# Substitutions in a minibinder against an Alcaligenaceae protein

An aspartate at the start of a helix marked the binding site, with hydrophobic residues to one side and acidic loops to the other. The target was a molybdenum cofactor sulfurase middle domain-containing protein from Alcaligenaceae, and the binder had 93 residues. All structures and effects on binding were computed, and none was tested experimentally.

Target sequence: MTQTAYPIDGCGALEDEDADKYQAQWLLVTPEFEPIDLDEHPALDQVSLKLHLGYLVITAPGMLRLDIVPDVLEDDESVWRTAHRDGIPFSVVDEGDLAAAWFSNYLGTPVRLAKRMPEGSKPAE

Starting binder: NDDYIAIISFIITLKKFLTIIYNKVKEKENNPNSSVRITRRDIRQLKYQIDILEEYLEELEDDDDDDDDDEDEIIRQLKILLKLAKKLLKKIQ

This is the structural model for those sequences.
């Protein structure tokens, strides 16, 4: 049965039988790990997502695909960061420099892709 | 046309990524105590991008003898990026 989810805030839908697993898993942040203002970036709604061969495949007009591994064990503390939403901290994983370069090029401004930590993870300071 | 825009975007994105990785390698060489890290995610992506580069170059070089100077420049840029990516991976491993 096909499910519909929105894995990356502001981006297009994922339609897949496993889609619900990834609902609201990612967001785009500034280099300081503050969520970007989605109203300033309507181009994100043209970002298309699919699951293929263990990758989350991300595409957009004028871009070649970006593939990330959506199911990664989150035991590497070097990628843990604290993000803030309305002054309230929460923990995220930094998806790395390639994803950051891809979205920064697409949006024309420095951004990073962050993955929300599972509930029960240590809250940020 | 759209294909060229997407490939140029890929070159820009990959060049930016590889420059970041290069700077991290250089920083670690100059200052072993630096907190700079090349993460497992970045290493996995570097390996994956090498595979993608090899696949794209194979597809582009299989095209007929085309006088398109823009396509030749794209192939040249992709070969430079592939060589850099392999060199960086070798230094990291």
């Amino acid at each position: 049965m096909t499910q519909t989810a929105y894995p990356i805030d502001g981006c297009g839908a994922l339609e897949d039988e496993d889609a619900d697993k990834y609902q609201a898993q990612w967001l785009l942040v500034t280099p300081e790990f503050e969520p970007i203002d989605l109203d300033e970036h309507p181009a994100l709604d043209q970002v298309s997502l699919k699951l293929h061969l263990g990758y989350l495949v991300i595409t957009a007009p004028g871009m070649l695909r970006l593939d990330i591994v959506p199911d990664v064990l989150e035991d590497d503390e070097s990628v843990w960061r604290t993000a803030h939403r309305d002054g309230i901290p929460f923990s995220v994983v930094d998806e790395g420099d390639l994803a950051a370069a891809w979205f920064s090029n697409y949006l024309g401004t420095p951004v990073r892709l962050a993955k929300r930590m599972p509930e029960g993870s240590k809250p940020a300071e | 046309n759209d294909d060229y825009i997407a490939i140029i975007s890929f070159i820009i994105t990959l060049k930016k990524f590889l420059t970041i990785i290069y700077n991290k390698v250089k920083e670690k060489e100059n200052n072993p105590n630096s907190s700079v890290r090349i993460t497992r995610r970045d290493i996995r992506q570097l390996k994956y991008q090498i595979d993608i580069l090899e696949e794209y170059l194979e597809e582009l070089e299989d095209d007929d003898d085309d006088d398109d100077d823009d396509e030749d420049e794209i192939i040249r840029q992709l070969k430079i990026l592939l060589k850099l990516a392999k060199k960086l991976l070798k230094k990291i491993q």

## Asp3Tyr, Asp42Asn and Tyr48Lys

Binder Asp3 had no stable contact, Asp42 hydrogen-bonded to the backbone of target Asp97, and Tyr48 lay against target Tyr55 and Asp67, hydrogen-bonding to the latter. When modeled, the three substitutions appeared to impair binding severely. No reliable complex emerged to show which was responsible, and the start remained the running best.

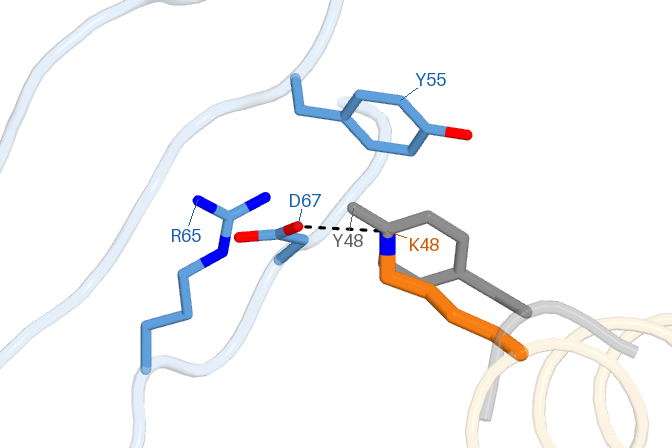
Tyr48Lys with target Tyr55, Arg65 and Asp67 (old side chain gray, new one orange, target residues blue). Here and below, any dashes link polar atoms that lie close in one sampled model; the discussion ignores those that don't recur across predictions.

## Ala6Met, Ser9Asn and Leu14Met

In the binder's first helix, Ala6 touched target Met63 and Leu64, Ser9 touched Met63, and Leu14 had no stable contact. The predicted consequence for complex formation was a gain, and this design became the running best. Met6 also reached target Gly62, which binder Ile5 released, Asn9 hydrogen-bonded to that glycine's backbone, and Met14 grazed target Leu98. Fuller packing or the new bond may have contributed.

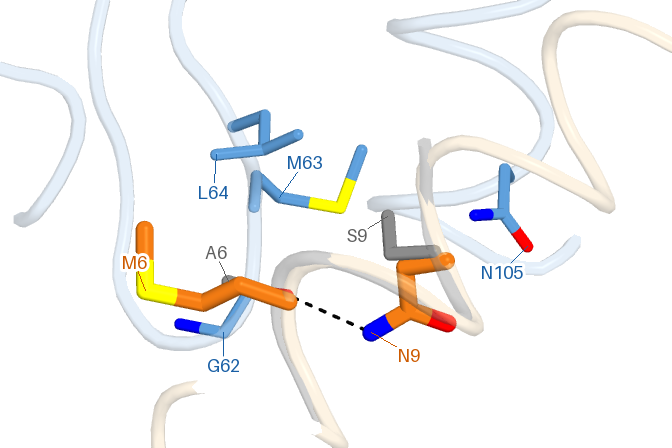
Ser9Asn and Ala6Met with target Gly62, Met63, Leu64 and Asn105.

## Phe10Tyr, Lys16Leu and Arg37Phe

Binder Phe10 rested on target Leu64 and Lys16 on Ala101, while loop residue Arg37 hydrogen-bonded to target Ser78. Predicted binding was steady, and the running best was kept. Each replacement retained its partner, and a new salt bridge from binder Arg40 to target Asp76 perhaps offset the lost hydrogen bond.

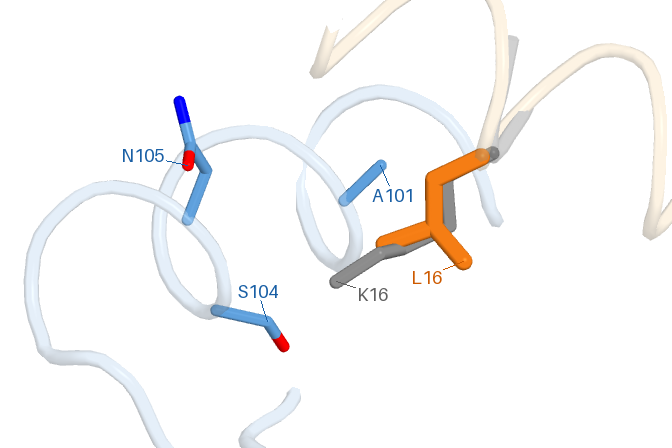
Lys16Leu with target Ala101, Ser104 and Asn105.

## Met6Ile and Thr13Tyr

Binder Met6 covered target Gly62 through Leu64, while Thr13 touched target Ala101 and Trp102 and hydrogen-bonded to Asn105. The pair greatly hindered predicted binding and was dropped. No dependable pose was obtained. Tyrosine may have been too bulky against the target helix, although its effect was not isolated.

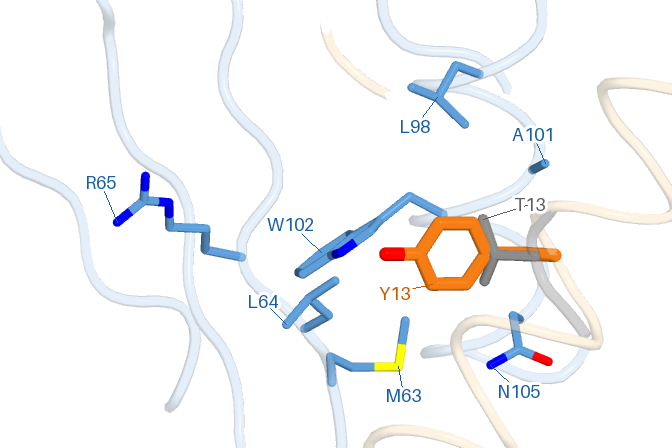
Thr13Tyr with target Met63, Leu98, Ala101, Trp102 and Asn105.

## Thr13Ala and Tyr48Trp

Binder Thr13 met target Ala101, Trp102 and Asn105, and second-helix Tyr48 met target Tyr55 and Asp67. Set against the running best, the variant was far inferior in computed binding and was discarded. Its placement was uncertain. Alanine could have left a gap, or tryptophan could have misplaced the hydrogen-bond donor.

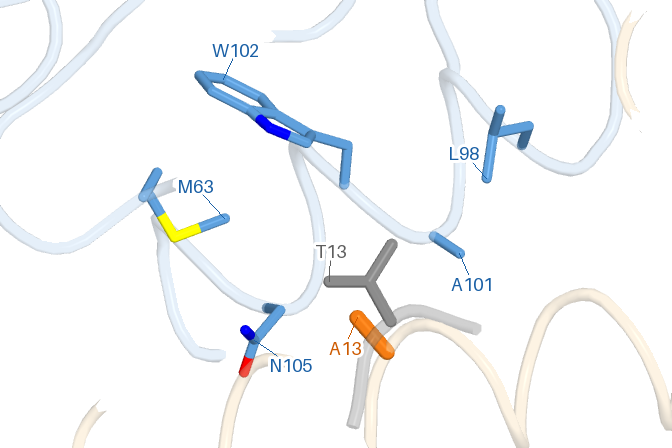
Thr13Ala, overlaid on the earlier pose, with target Ala101, Trp102 and Asn105.

## Ile52Phe

Ile52, in the binder's second helix, made no lasting target contact. With phenylalanine, modeled association seemed to improve, giving a new running best. The ring reached target Leu64, probably extending the hydrophobic cover supplied by binder Met6 and Phe10.

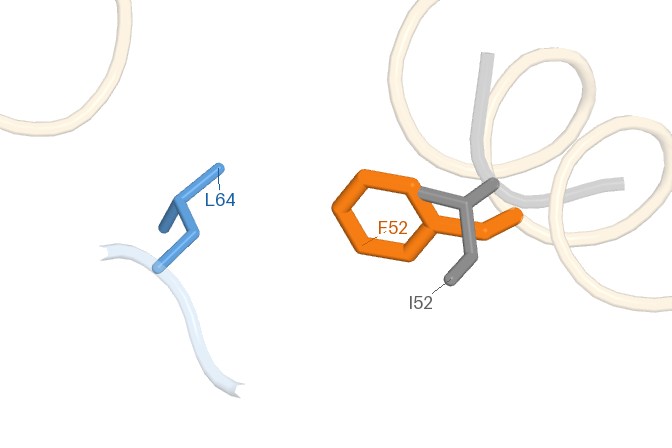
Ile52Phe with target Leu64.

## Asp42Asn and Tyr48Lys

Binder Asp42 bonded to the backbone of target Asp97 despite their like charges, and Tyr48 engaged target Tyr55 and Asp67. In the model, the pair appeared to weaken binding sharply, and it was not retained. Asn42 hydrogen-bonded to Asp97, but Lys48 only brushed its partners, and binder Gln45 lost its bond to the Asp67 backbone. A complementary charge apparently could not replace the ring.

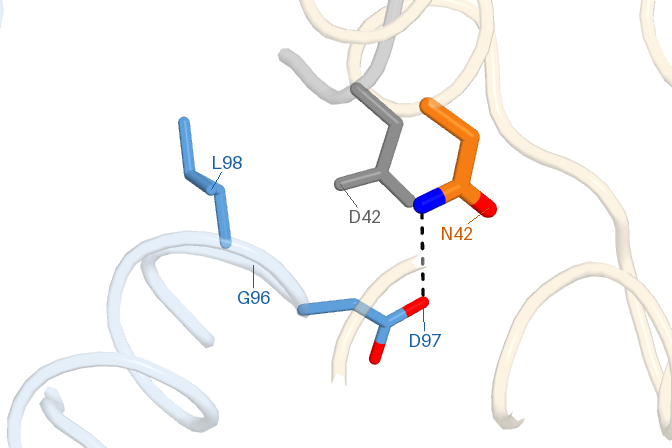
Asp42Asn with target Gly96, Asp97 and Leu98.

## Lys16Met and Tyr48Ala

Binder Lys16 leaned on target Ala101, and Tyr48 on Tyr55 and Asp67. The computed result was a large loss in complex formation, leaving the running best unchanged. No credible pose emerged. Since methionine preserves lysine's nonpolar reach, the missing ring seemed the likelier cause.

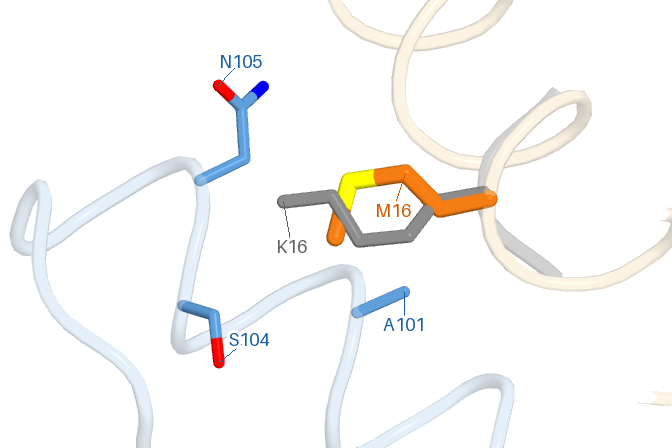
Lys16Met, overlaid on the earlier pose, with target Ala101, Ser104 and Asn105.

## Tyr48Ala

Binder Tyr48, the partner of target Tyr55 and Asp67, was replaced alone. Predicted binding was far lower, and the design was dropped. Removing this side chain sufficed to leave the complex poorly defined, suggesting that its ring and hydrogen bond anchored the binder to the target's strands.

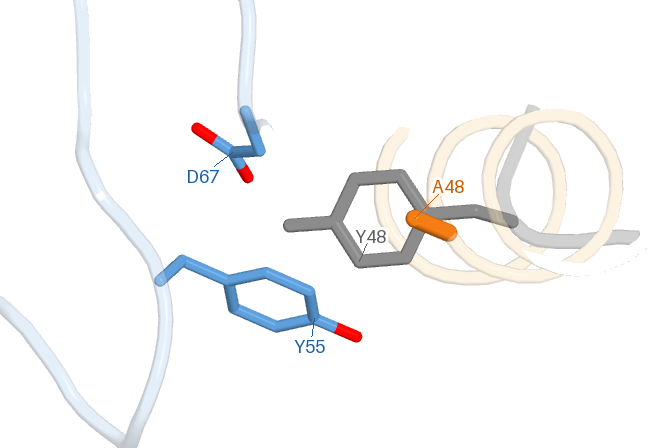
Tyr48Ala with target Tyr55 and Asp67.

## Thr39Ser and Asp42Asn

Binder loop residue Thr39 touched target Val79, and Asp42 sat against the like-charged target Asp97. The pair helped predicted binding and entered the running best. Ser39 skimmed target Asp76, Ser78 and Val79, while Asn42 kept the backbone bond and also hydrogen-bonded to the Asp97 side chain. Binder Arg40 and Arg41 gained contacts with target Asp76 and Val93, respectively. Relief of repulsion was plausible, but neither substitution was tested alone.

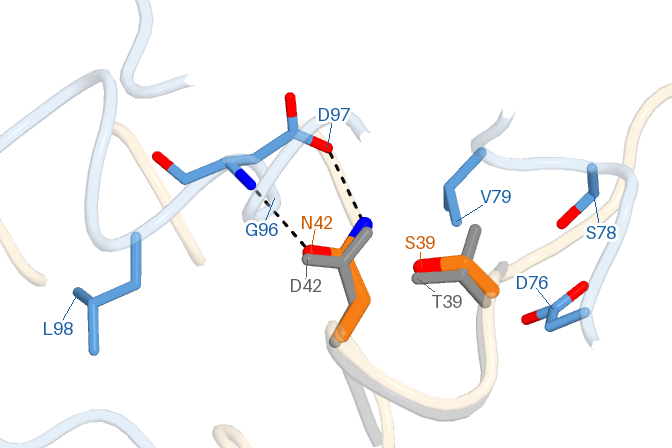
Asp42Asn and Thr39Ser with target Asp76, Ser78, Val79 and Asp97.

## Phe17His and Ser39Phe

Binder Phe17 lay over target Asp97 and Leu98, while Ser39 lightly touched target Asp76, Ser78 and Val79. Compared with the running best, the variant had much poorer predicted binding and was set aside. It could not be placed reliably. Polarity beside Leu98 or crowding at the loop might have been responsible.

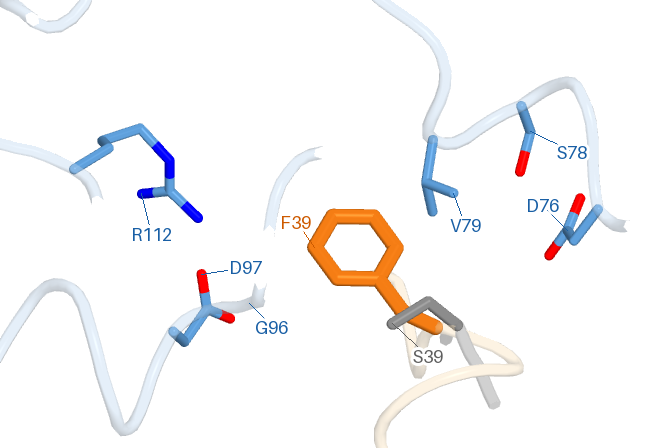
Ser39Phe with target Asp76, Ser78, Val79 and Asp97.

## Phe10Tyr and Gln45Asp

Binder Phe10 contacted target Leu64, while Gln45 touched target Leu98 and bonded to the Asp67 backbone. Modeled association seemed to hold, and the running best stood. Tyr10 kept Leu64 and Asp45 kept Leu98. The backbone bond disappeared amid several shifts, possibly balanced by a salt bridge from binder Arg44 to target Glu74.

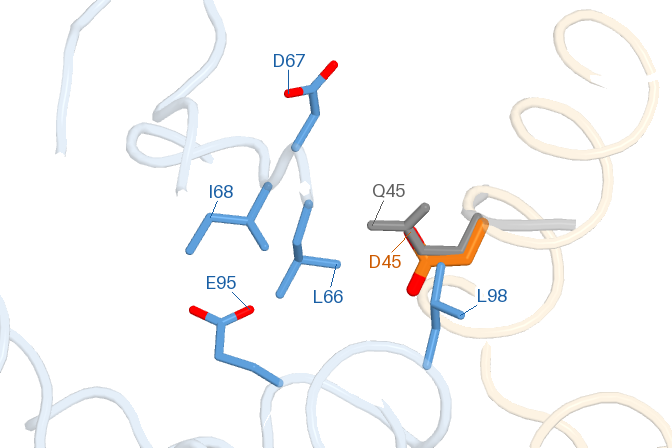
Gln45Asp with target Leu66, Asp67, Ile68, Glu95 and Leu98.

## Lys16Asn and Ile20Arg

In the binder's first helix, Lys16 touched target Ala101 and Ile20 touched target Asp97. As modeled, the substitutions appeared to impair binding, and they were dropped. Asn16 scarcely reached Ala101, while Arg20 formed a salt bridge with Asp97 but approached target Arg112. Repulsion or lost packing may have outweighed the bridge.

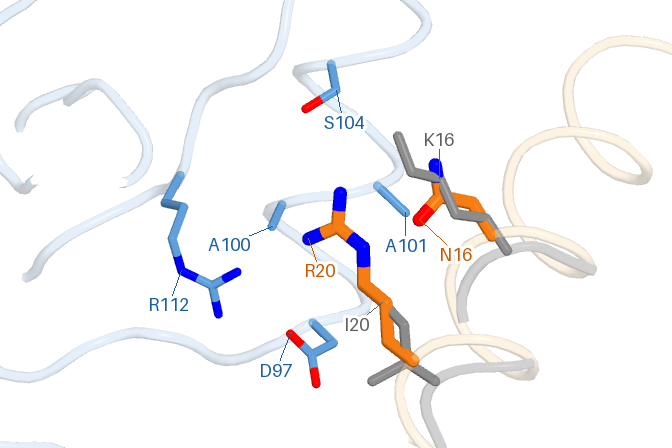
Ile20Arg and Lys16Asn with target Asp97, Ala101 and Arg112.

## Ile12Asn, Arg41Ser and Asn42Gln

Binder Ile12 grazed target Asn105, Arg41 formed salt bridges with target Glu74 and Glu95, and Asn42 bonded to target Asp97. The predicted effect on complex formation was a heavy loss, and the design was discarded. No trustworthy pose remained, so loss of the salt bridges was only one possible cause.

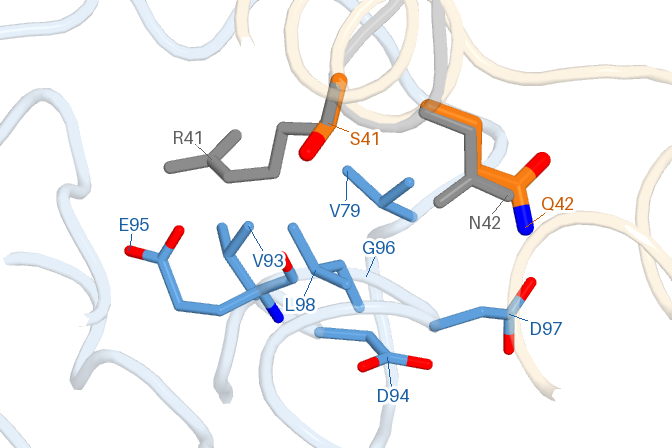
Arg41Ser and Asn42Gln, overlaid on the earlier pose, with target Val93, Glu95 and Asp97.

## Arg37His, Arg40Lys and Asn42Asp

Binder Arg37 paired with target Asp76, Arg40 with Asp75 and Asp76, and Asn42 with Asp97. Computed binding was about level, and the running best was kept. His37 hydrogen-bonded to target Ser78, and Lys40 retained the Asp75 bridge. Asp42 restored the like-charge contact, suggesting that its cost was small or offset here.

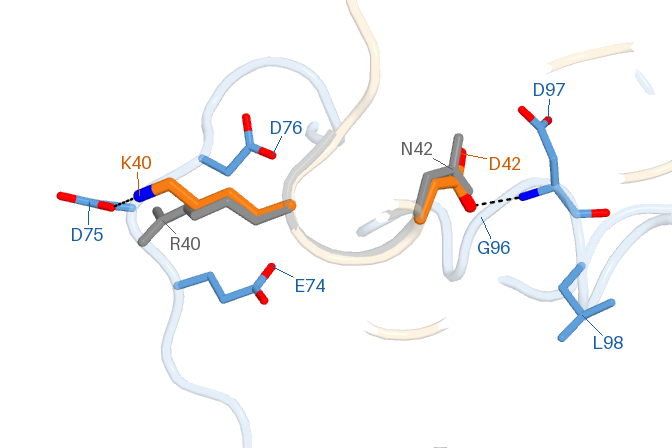
Asn42Asp and Arg40Lys with target Asp75, Asp76, Gly96 and Asp97.

## Asn9Ser, Gln49Ile and Phe52Val

Binder Asn9 hydrogen-bonded to target Gly62 and Asn105, Gln49 touched target Leu98, and Phe52 covered target Leu64. These substitutions strongly hindered predicted binding and were not kept. Ser9 and Ile49 preserved their predecessors' contacts, but Val52 no longer reached Leu64, making the lost ring the likeliest explanation.

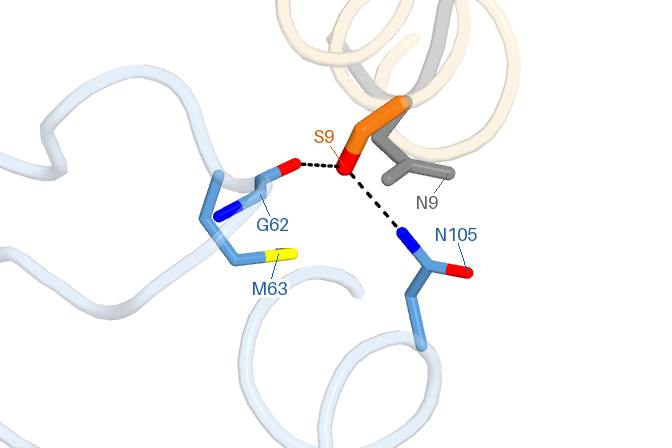
Asn9Ser with target Gly62, Met63 and Asn105.

## The resulting binder

The best design overall carried Ala6Met, Ser9Asn, Leu14Met, Thr39Ser, Asp42Asn and Ile52Phe. It was predicted to bind far better than the start, with a confidently modeled interface.

Final binder: NDDYIMIINFIITMKKFLTIIYNKVKEKENNPNSSVRISRRNIRQLKYQIDFLEEYLEELEDDDDDDDDDEDEIIRQLKILLKLAKKLLKKIQ

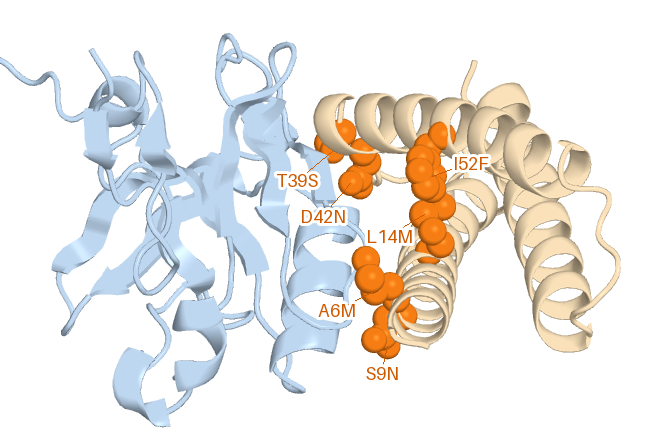
The final complex, with the target pale blue, the binder pale orange and side chains differing from the start as orange spheres.

## What the predictions favored

The predictions favored tyrosine at binder position 48, against target Tyr55 and Asp67, and phenylalanine at 52, against target Leu64. Only these preferences rested on single substitutions.

Combined substitutions suggested methionine at binder position 6, a hydrogen-bond donor at 9 and either phenylalanine or tyrosine at 10, all along the target's Gly62 to Leu64 loop. Binder Thr13 and Phe17 suited the target helix, while positive side chains at 40 and 41 matched the acidic loops. Beside target Asp97, asparagine at binder position 42 did well together with serine at 39, although aspartate was tolerated.

The predictions disfavored designs that replaced binder Tyr48, Thr13, Phe17 or Arg41, shortened Phe52, added bulk at 39, or placed a positive charge at 20, near target Arg112.